A long helical surface poses an awkward chemical problem for a binder. Its leucines, valines and isoleucines are strung out among charged and polar side chains, so a partner has to cover the greasy patches without burying their neighbors unpaired. The target here is such a surface on a LOB domain-containing protein from Spirodela intermedia, and its partner is a 76-residue minibinder with two helices.

The target sequence: MAKEGPSQACAACKFQRRKCGANCLLAPYFPPDQPKLFENAHRLFGVSNILKTLSVIDPSLRSDAMRSILYESDLRARFPVEGCAGAIRQVANQVYSALEELASLNEQIRQVENVSFPAGDSDCDGDGDGGGAAISQLMKEIAAFAQNMYDGQLYLGPQQPSENR

The starting binder: FSMALLNEHDAVQAKVQKAIRRTKKGLADGDLAAAKKHFRKLEYYAAKHTRLAAKIFKQGGAFKKSKRKHLPGLSD

Modelled complex:
């Protein structure tokens, strides 16, 4: 790739009102049409720390490092207090809430069917309405998800504040 | 990457909540047919919801393995 420096300043140099030279370490990772990427990363890490990280690691690892930086910066922007852990916790809470509601609504529908629809002969245990197969697969996926997440997150979040670090 | 997954999960979450609300409305109105119709939508979206969450967890798991590497930047 002929990267003698982009003809457009990258989003980092544009934000800082600097000339984007051929030696810009940030240019590959902050395209000028996505200024939020730099803004988020700058806010969370600071441009000096990003440059330090890129300069001290093996150049072959820079892409992975930047991918992590951009990922955490976006999560922190969306979850200012908890970052990645907050996103995971919200997703887990949403899944558990949906399951709780699904189980509750299933029971309510079953109750209504027993009272107002043909008395119990609709096979309350039979489940010809497809709910059984979908719920079965859903439970398997949730069990796998919860197992992985609780194994890693049952320390009450990745950084329980009680750790004095 | 996972930003796209989070956005897709959020969109499906909205559909899950809508299906919950409509199922509850059907039950409150005594419209069992409507309640069952929206409950099947809830099942569909909840399954999709969970699959997306599992993908997010996998990416979060990889992120957790490198969590110490970002702490030096935070401690600065």
């Amino acid at each position: 790739m002929a990267k003698e420096g982009p003809s457009q300043a990258c989003a980092a140099c544009k934000f800082q009102r600097r000339k984007c030279g051929a030696n810009c370490l940030l240019a590959p990772y902050f395209p000028p049409d996505q200024p939020k990427l730099f803004e988020n990363a700058h806010r969370l890490f600071g441009v000096s720390n990003i440059l330090k990280t890129l300069s001290v690691i093996d150049p072959s690892l820079r892409s992975d490092a930047m991918r992590s930086i951009l990922y955490e910066s976006d999560l922190r922007a969306r979850f200012p207090v908890e970052g990645c852990a907050g996103a995971i916790r919200q997703v887990a809470n949403q899944v558990y809430s949906a399951l709780e509601e699904l189980a509750s609504l299933n029971e309510q529908i079953r109750q209504v069917e027993n009272v107002s629809f043909p008395a119990g002969d609709s096979d309350c245990d039979g489940d010809g309405d497809g709910g059984g197969a979908a719920i079965s697969q859903l439970m398997k996926e949730i069990a796998a998800f919860a197992q992985n997440m609780y194994d890693g997150q049952l320390y009450l979040g990745p950084q329980q504040p009680s750790e004095n670090r | 990457f996972s930003m796209a997954l989070l956005n897709e999960h959020d969109a499906v979450q909205a559909k899950v909540q809508k299906a919950i609300r409509r199922t509850k409305k059907g039950l409150a109105d005594g419209d069992l047919a409507a309640a069952k119709k929206h409950f099947r939508k809830l099942e569909y979206y909840a399954a999709k919801h969970t699959r997306l969450a599992a993908k997010i967890f996998k990416q979060g798991g990889a992120f957790k393995k490198s969590k110490r590497k970002h702490l030096p930047g935070l401690s600065d």

Every structure and outcome below comes from a computer model, and none has been checked by experiment. All mutations are in the binder, and each variant is compared with the parent sequence, meaning the best design up to that point.

By the model's reckoning, the F63Q variant is about as good a binder as the parent sequence. F63, on the binder's second helix, rests its ring against target residues S68, Y71, E72 and C84, whereas glutamine finds no lasting partner. Giving up an aromatic contact might seem costly, and the contacts do not explain why it is tolerated. The parent keeps F63.

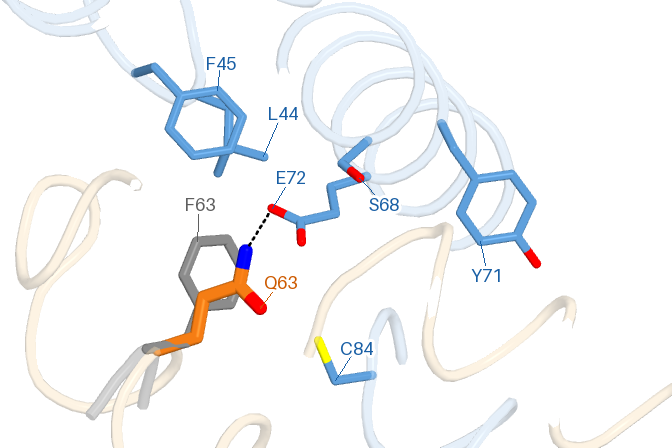
F63Q, with the old side chain in gray, the new one in orange, and target residues including S68, Y71, E72 and C84 in blue. These views use one predicted model apiece and draw its polar contacts as dashes; the discussion ignores those that don't recur across predictions.

Swap in H49L and the design is predicted to bind much like the parent sequence. In the middle of the second helix, histidine touches the target's Q94 and V95. Leucine keeps only the nonpolar V95, and binder F63 slips away from target S68. A greasier side chain apparently offers no advantage on this mixed patch, so H49 stays.

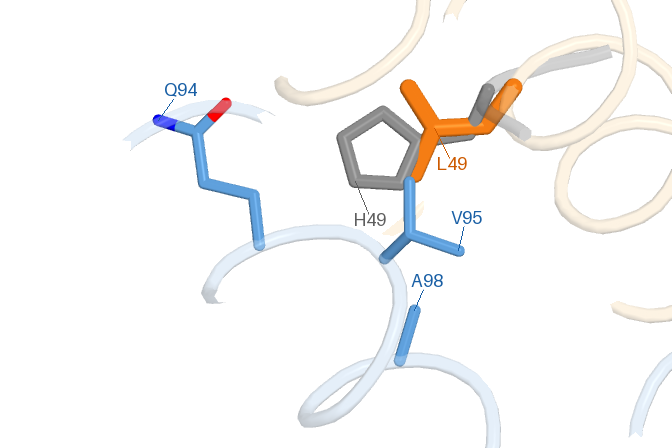
H49L beside target residues Q94, V95 and A98.

M3L: no real change in predicted binding. Methionine at the start of the first helix only grazes the target's Y71, D74 and R78, while leucine settles against Y71, D74 and L75. The backbone of binder F1 also gains a hydrogen bond to target Y71, but binder F63 loses target S68. These changes may offset each other, and the mutation is set aside.

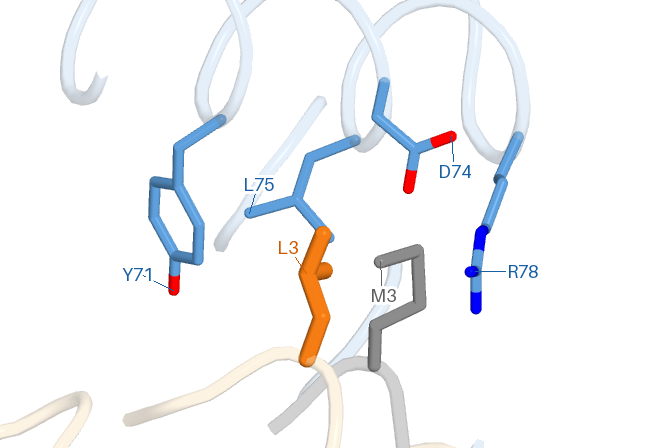
M3L with target residues Y71, D74, L75 and R78.

Basically, L6Q leaves computed binding where it was. This first-helix leucine sits at the edge of contact with the target's L75, R78 and V91, and glutamine merely brushes Y71. The binder shifts, bringing its F1 onto target A87 while its H9 and F63 lose target Q94 and S68, respectively. One faint contact replaces another, and the parent is unchanged.

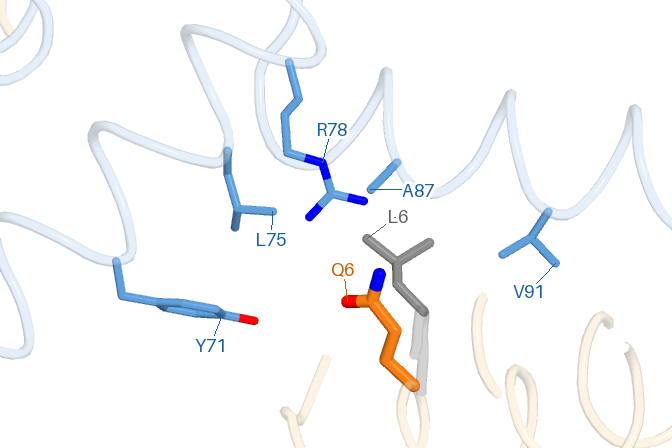
L6Q among target residues Y71, L75, R78, A87 and V91.

If S2L is engineered into this binder, the target is expected to find it an essentially unchanged partner. Serine in the N-terminal loop hydrogen-bonds to target Y71. Leucine has no hydroxyl to offer and lies against target C84 instead, in a shifted pose that separates binder F63 from target S68. The trade looks roughly even and is not adopted.

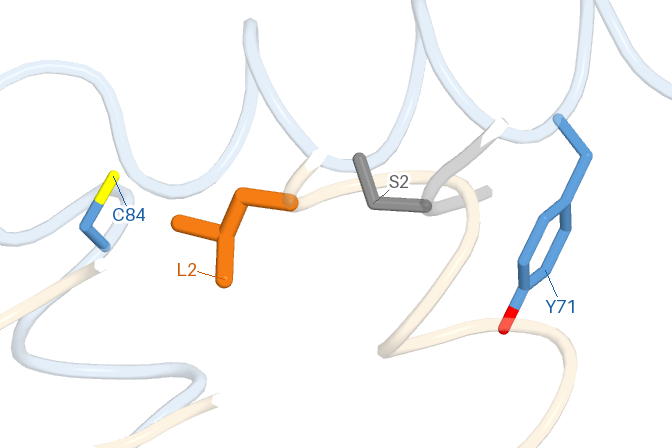
S2L near target residues Y71 and C84.

The H9F variant binds the target about as well as the parent sequence in the model. Histidine on the first helix meets the target's V91 and Q94, and the more hydrophobic phenylalanine extends that reach to V95. The binder also moves, and its F63 again loses target S68. With no net gain from the wider coverage, H9 remains.

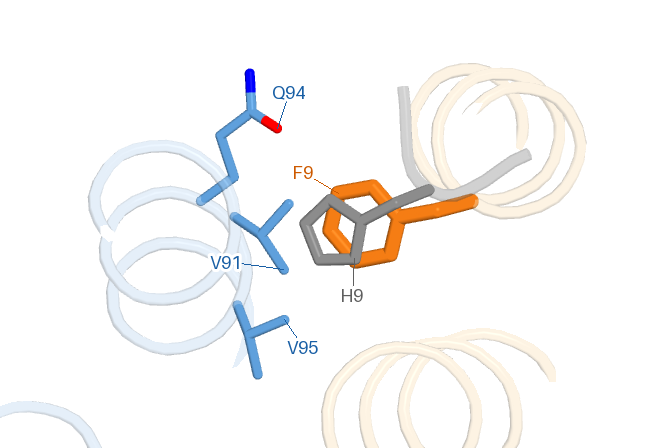
H9F facing target residues V91, Q94 and V95.

By the model's reckoning, the L6H variant is a stronger binder than the parent sequence. Where leucine only skims the surface, histidine hydrogen-bonds to target Y71 and nestles against both Y71 and L75. The pose adjusts, bringing binder T50 to target F145 and binder Q59 to target Y71. Since glutamine brings no benefit here, polarity alone seems insufficient. A flat ring that can both hydrogen-bond and cover a neighbor may be what suits the site. L6H joins the parent sequence.

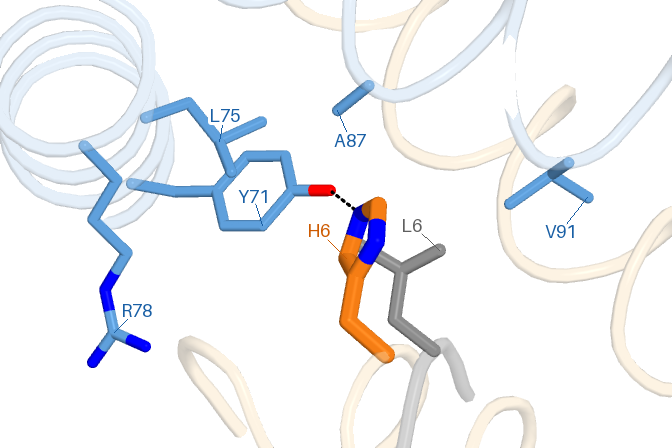
L6H among target residues Y71, L75, R78, A87 and V91.

Swap in Q59R and predicted binding ends up about level with the new parent. Glutamine on the second helix hydrogen-bonds to target Y71, but the longer, charged arginine holds no consistent contact. As the binder repositions, its F57 gains target V91 while its T50 and A53 leave target F145. The glutamine's bond appears dispensable in this setting, though Q59 is retained.

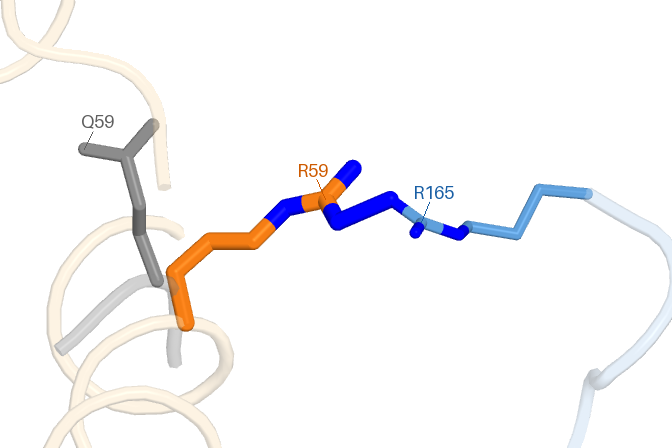
Q59R with target residue R165, the old binder overlaid on the new pose.

Q13I: no appreciable change in modelled binding. Either side chain at this first-helix position leans on target Q94. In the altered pose, binder F57 picks up target V91 and I142, and binder T50 moves from target F145 to L138, while other second-helix contacts lapse. Position 13 seems not to depend on its amide, and the parent stays as it is.

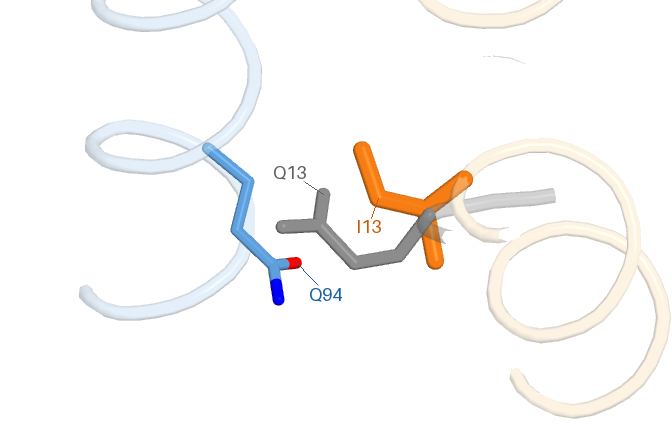
Q13I next to target residue Q94.

Basically, H9F, now on top of L6H, pushes predicted binding neither up nor down. Histidine here touches only target V91, and phenylalanine adds Q94 and V95. Meanwhile the binder shifts, and its E43, H49 and T50 part from target I135, Q94 and F145, respectively. Gains on the first helix may be paid for on the second, and the mutation is left out.

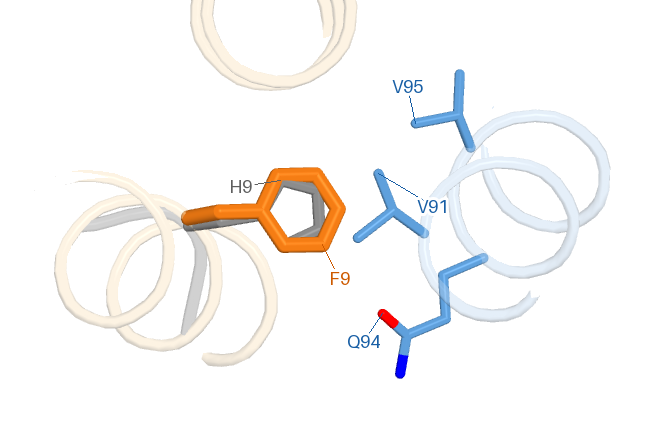
H9F with target residues V91, Q94 and V95, the old binder overlaid on the new pose.

If R68V is built into the binder, the model expects the target to hold it about as tightly as before. Arginine near the end of the second helix makes only glancing contact with target Y155, and the short valine makes none that persists. The pose changes and binder E43 loses target I135, but position 68 itself seems to have little to lose. R68 stays.

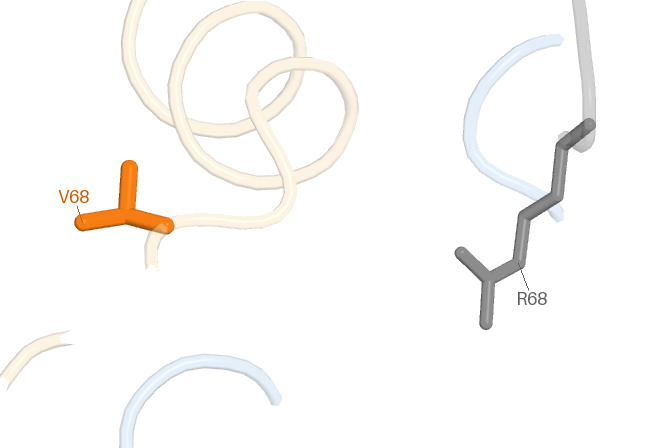
R68V, with the old binder overlaid on the new pose and no target residue near enough to draw.

The G60Y variant is predicted to bind the target far better than the parent sequence. Lacking a side chain, this second-helix glycine hardly reaches target I88, whereas tyrosine lays a broad ring against C84 and I88. The binder resettles, with its F1, T50 and F57 gaining target S68, V95 and V91, respectively, as contacts with target I135, F145 and M149 fall away. The ring probably fills empty space over a nonpolar patch, and replacing flexible glycine may also steady the helix. G60Y is carried forward alongside L6H.

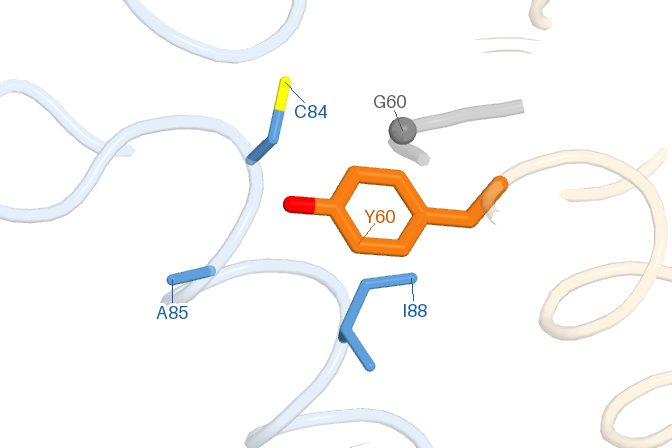
G60Y beside target residues C84, A85 and I88.

By the model's reckoning, S2L in this background makes a weaker binder than the parent sequence. Serine now only grazes target Y71, and leucine sits against it more fully. However, binder F1 loses target S68, binder H6 loses target L75, and binder Q59 loses its hydrogen bond to target Y71. The same mutation is neutral in the starting binder, so the cost plausibly comes from disturbing the arrangement now surrounding that tyrosine. S2 is kept.

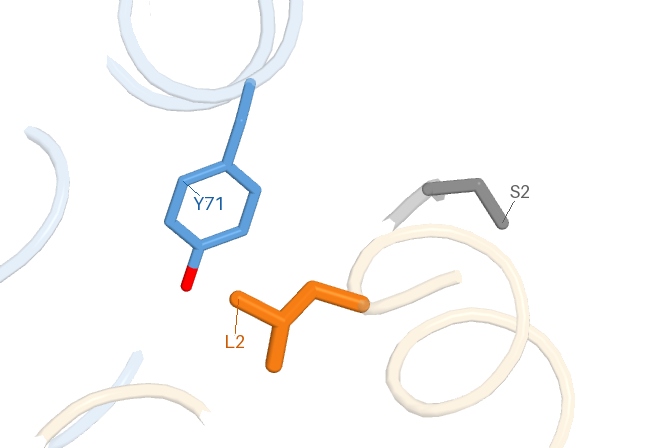
S2L next to target residue Y71.

Swap in L32F and the computed binding ends up much the same. At the beginning of the second helix, both leucine and phenylalanine rest on target V112, and nearby binder K36 makes closer contact with target E113. The larger ring finds no new partner, which may be why it adds nothing. The parent keeps L32.

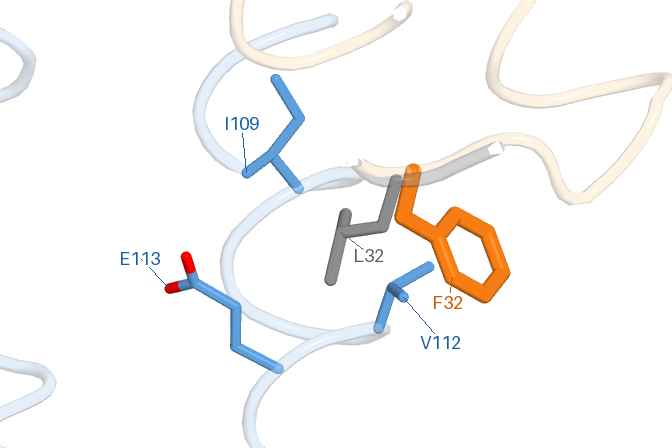
L32F with target residues I109, V112 and E113.

H49K: predicted binding holds steady. Lysine preserves histidine's contacts with target Q94 and V95 and adds a hydrogen bond to Q94. Binder E43 also reaches target L102, and binder F57 reaches target M149. A new hydrogen bond has to compete with water, which could explain the lack of benefit, and the mutation is not retained.

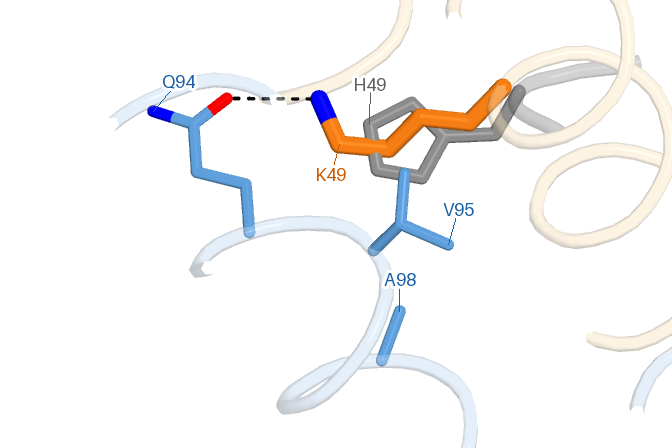
H49K beside target residues Q94, V95 and A98.

Basically, K36L does not budge modelled binding. This second-helix lysine lies along target I109 and forms a salt bridge with target E113. Leucine keeps the nonpolar contact but cannot pair with the charge. That suggests the salt bridge contributes little overall, or that leucine's greasier surface makes up for it. K36 remains.

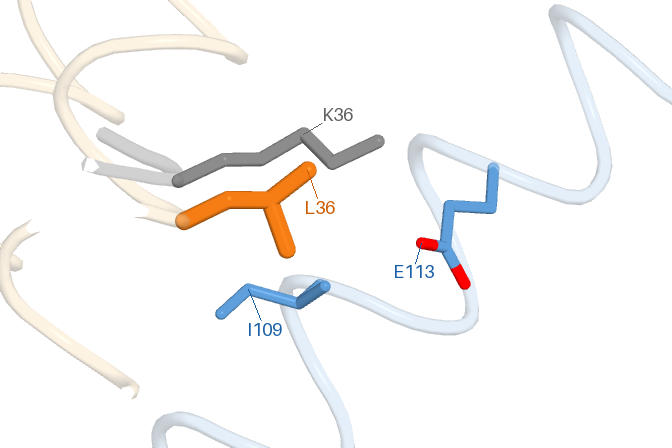
K36L near target residues I109 and E113.

If T50S is engineered into this binder, the target is predicted to find it a similar partner. Threonine, midway along the second helix, touches target V95 and L138. Serine, a methyl group smaller, meets target I142 instead, while binder Q59 draws against target Y71. The methyl seems unimportant, and the parent is unchanged.

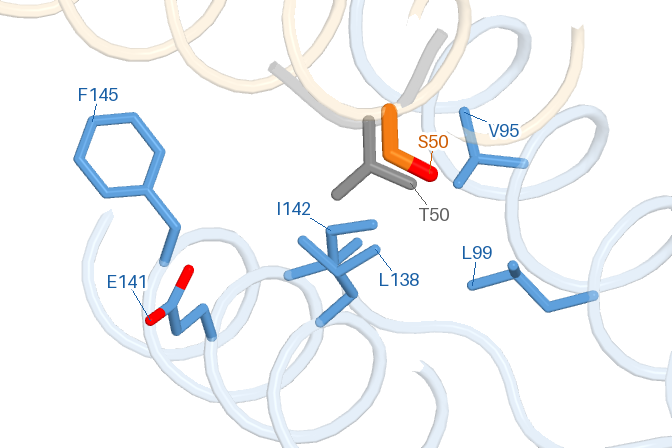
T50S among target residues including V95, L138 and I142.

The best design overall is L6H/G60Y, which is predicted to bind far better than the starting binder and has a confidently modelled interface.

Its sequence: FSMALHNEHDAVQAKVQKAIRRTKKGLADGDLAAAKKHFRKLEYYAAKHTRLAAKIFKQYGAFKKSKRKHLPGLSD

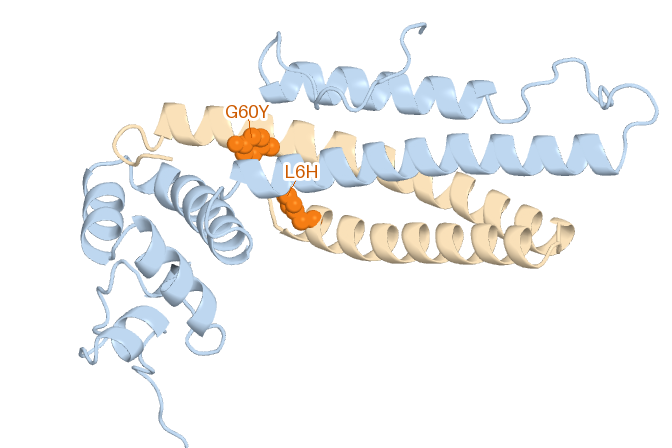
The final complex, with the target in pale blue, the binder in pale orange, and the L6H/G60Y side chains as orange spheres.

For this target, the predictions favor a long hydrophobic seam with polar partners along its edges. Binder T23, L27, L32, F39 and L42 together cover the target's L102, L105, I109 and V112, while binder I56 and F57 gather around target V91. Salt bridges join binder D10, K24, K36 and K67 to target R78, E101, E113 and E72, respectively. Most of these binder positions are never varied, so their importance is inferred from the structure alone.

The clearest preferences lie where the starting side chain falls short of the target. At binder position 60, the model favors a large aromatic residue over target C84 and I88, although tyrosine is the only replacement tried. At position 6 it favors histidine, whose ring can cover target L75 and hydrogen-bond to target Y71, over either leucine or glutamine. Binder positions 3, 9, 13, 32, 36, 49, 50, 59, 63 and 68 accept the substitutions tried with little predicted effect.

The predictions argue against leaving glycine at binder position 60, and against leucine at position 2 once H6 and Y60 are in place. They also give no reason to add hydrophobic bulk where a side chain already meets the target. What they favor is closing real gaps while preserving the arrangement of binder side chains around target Y71.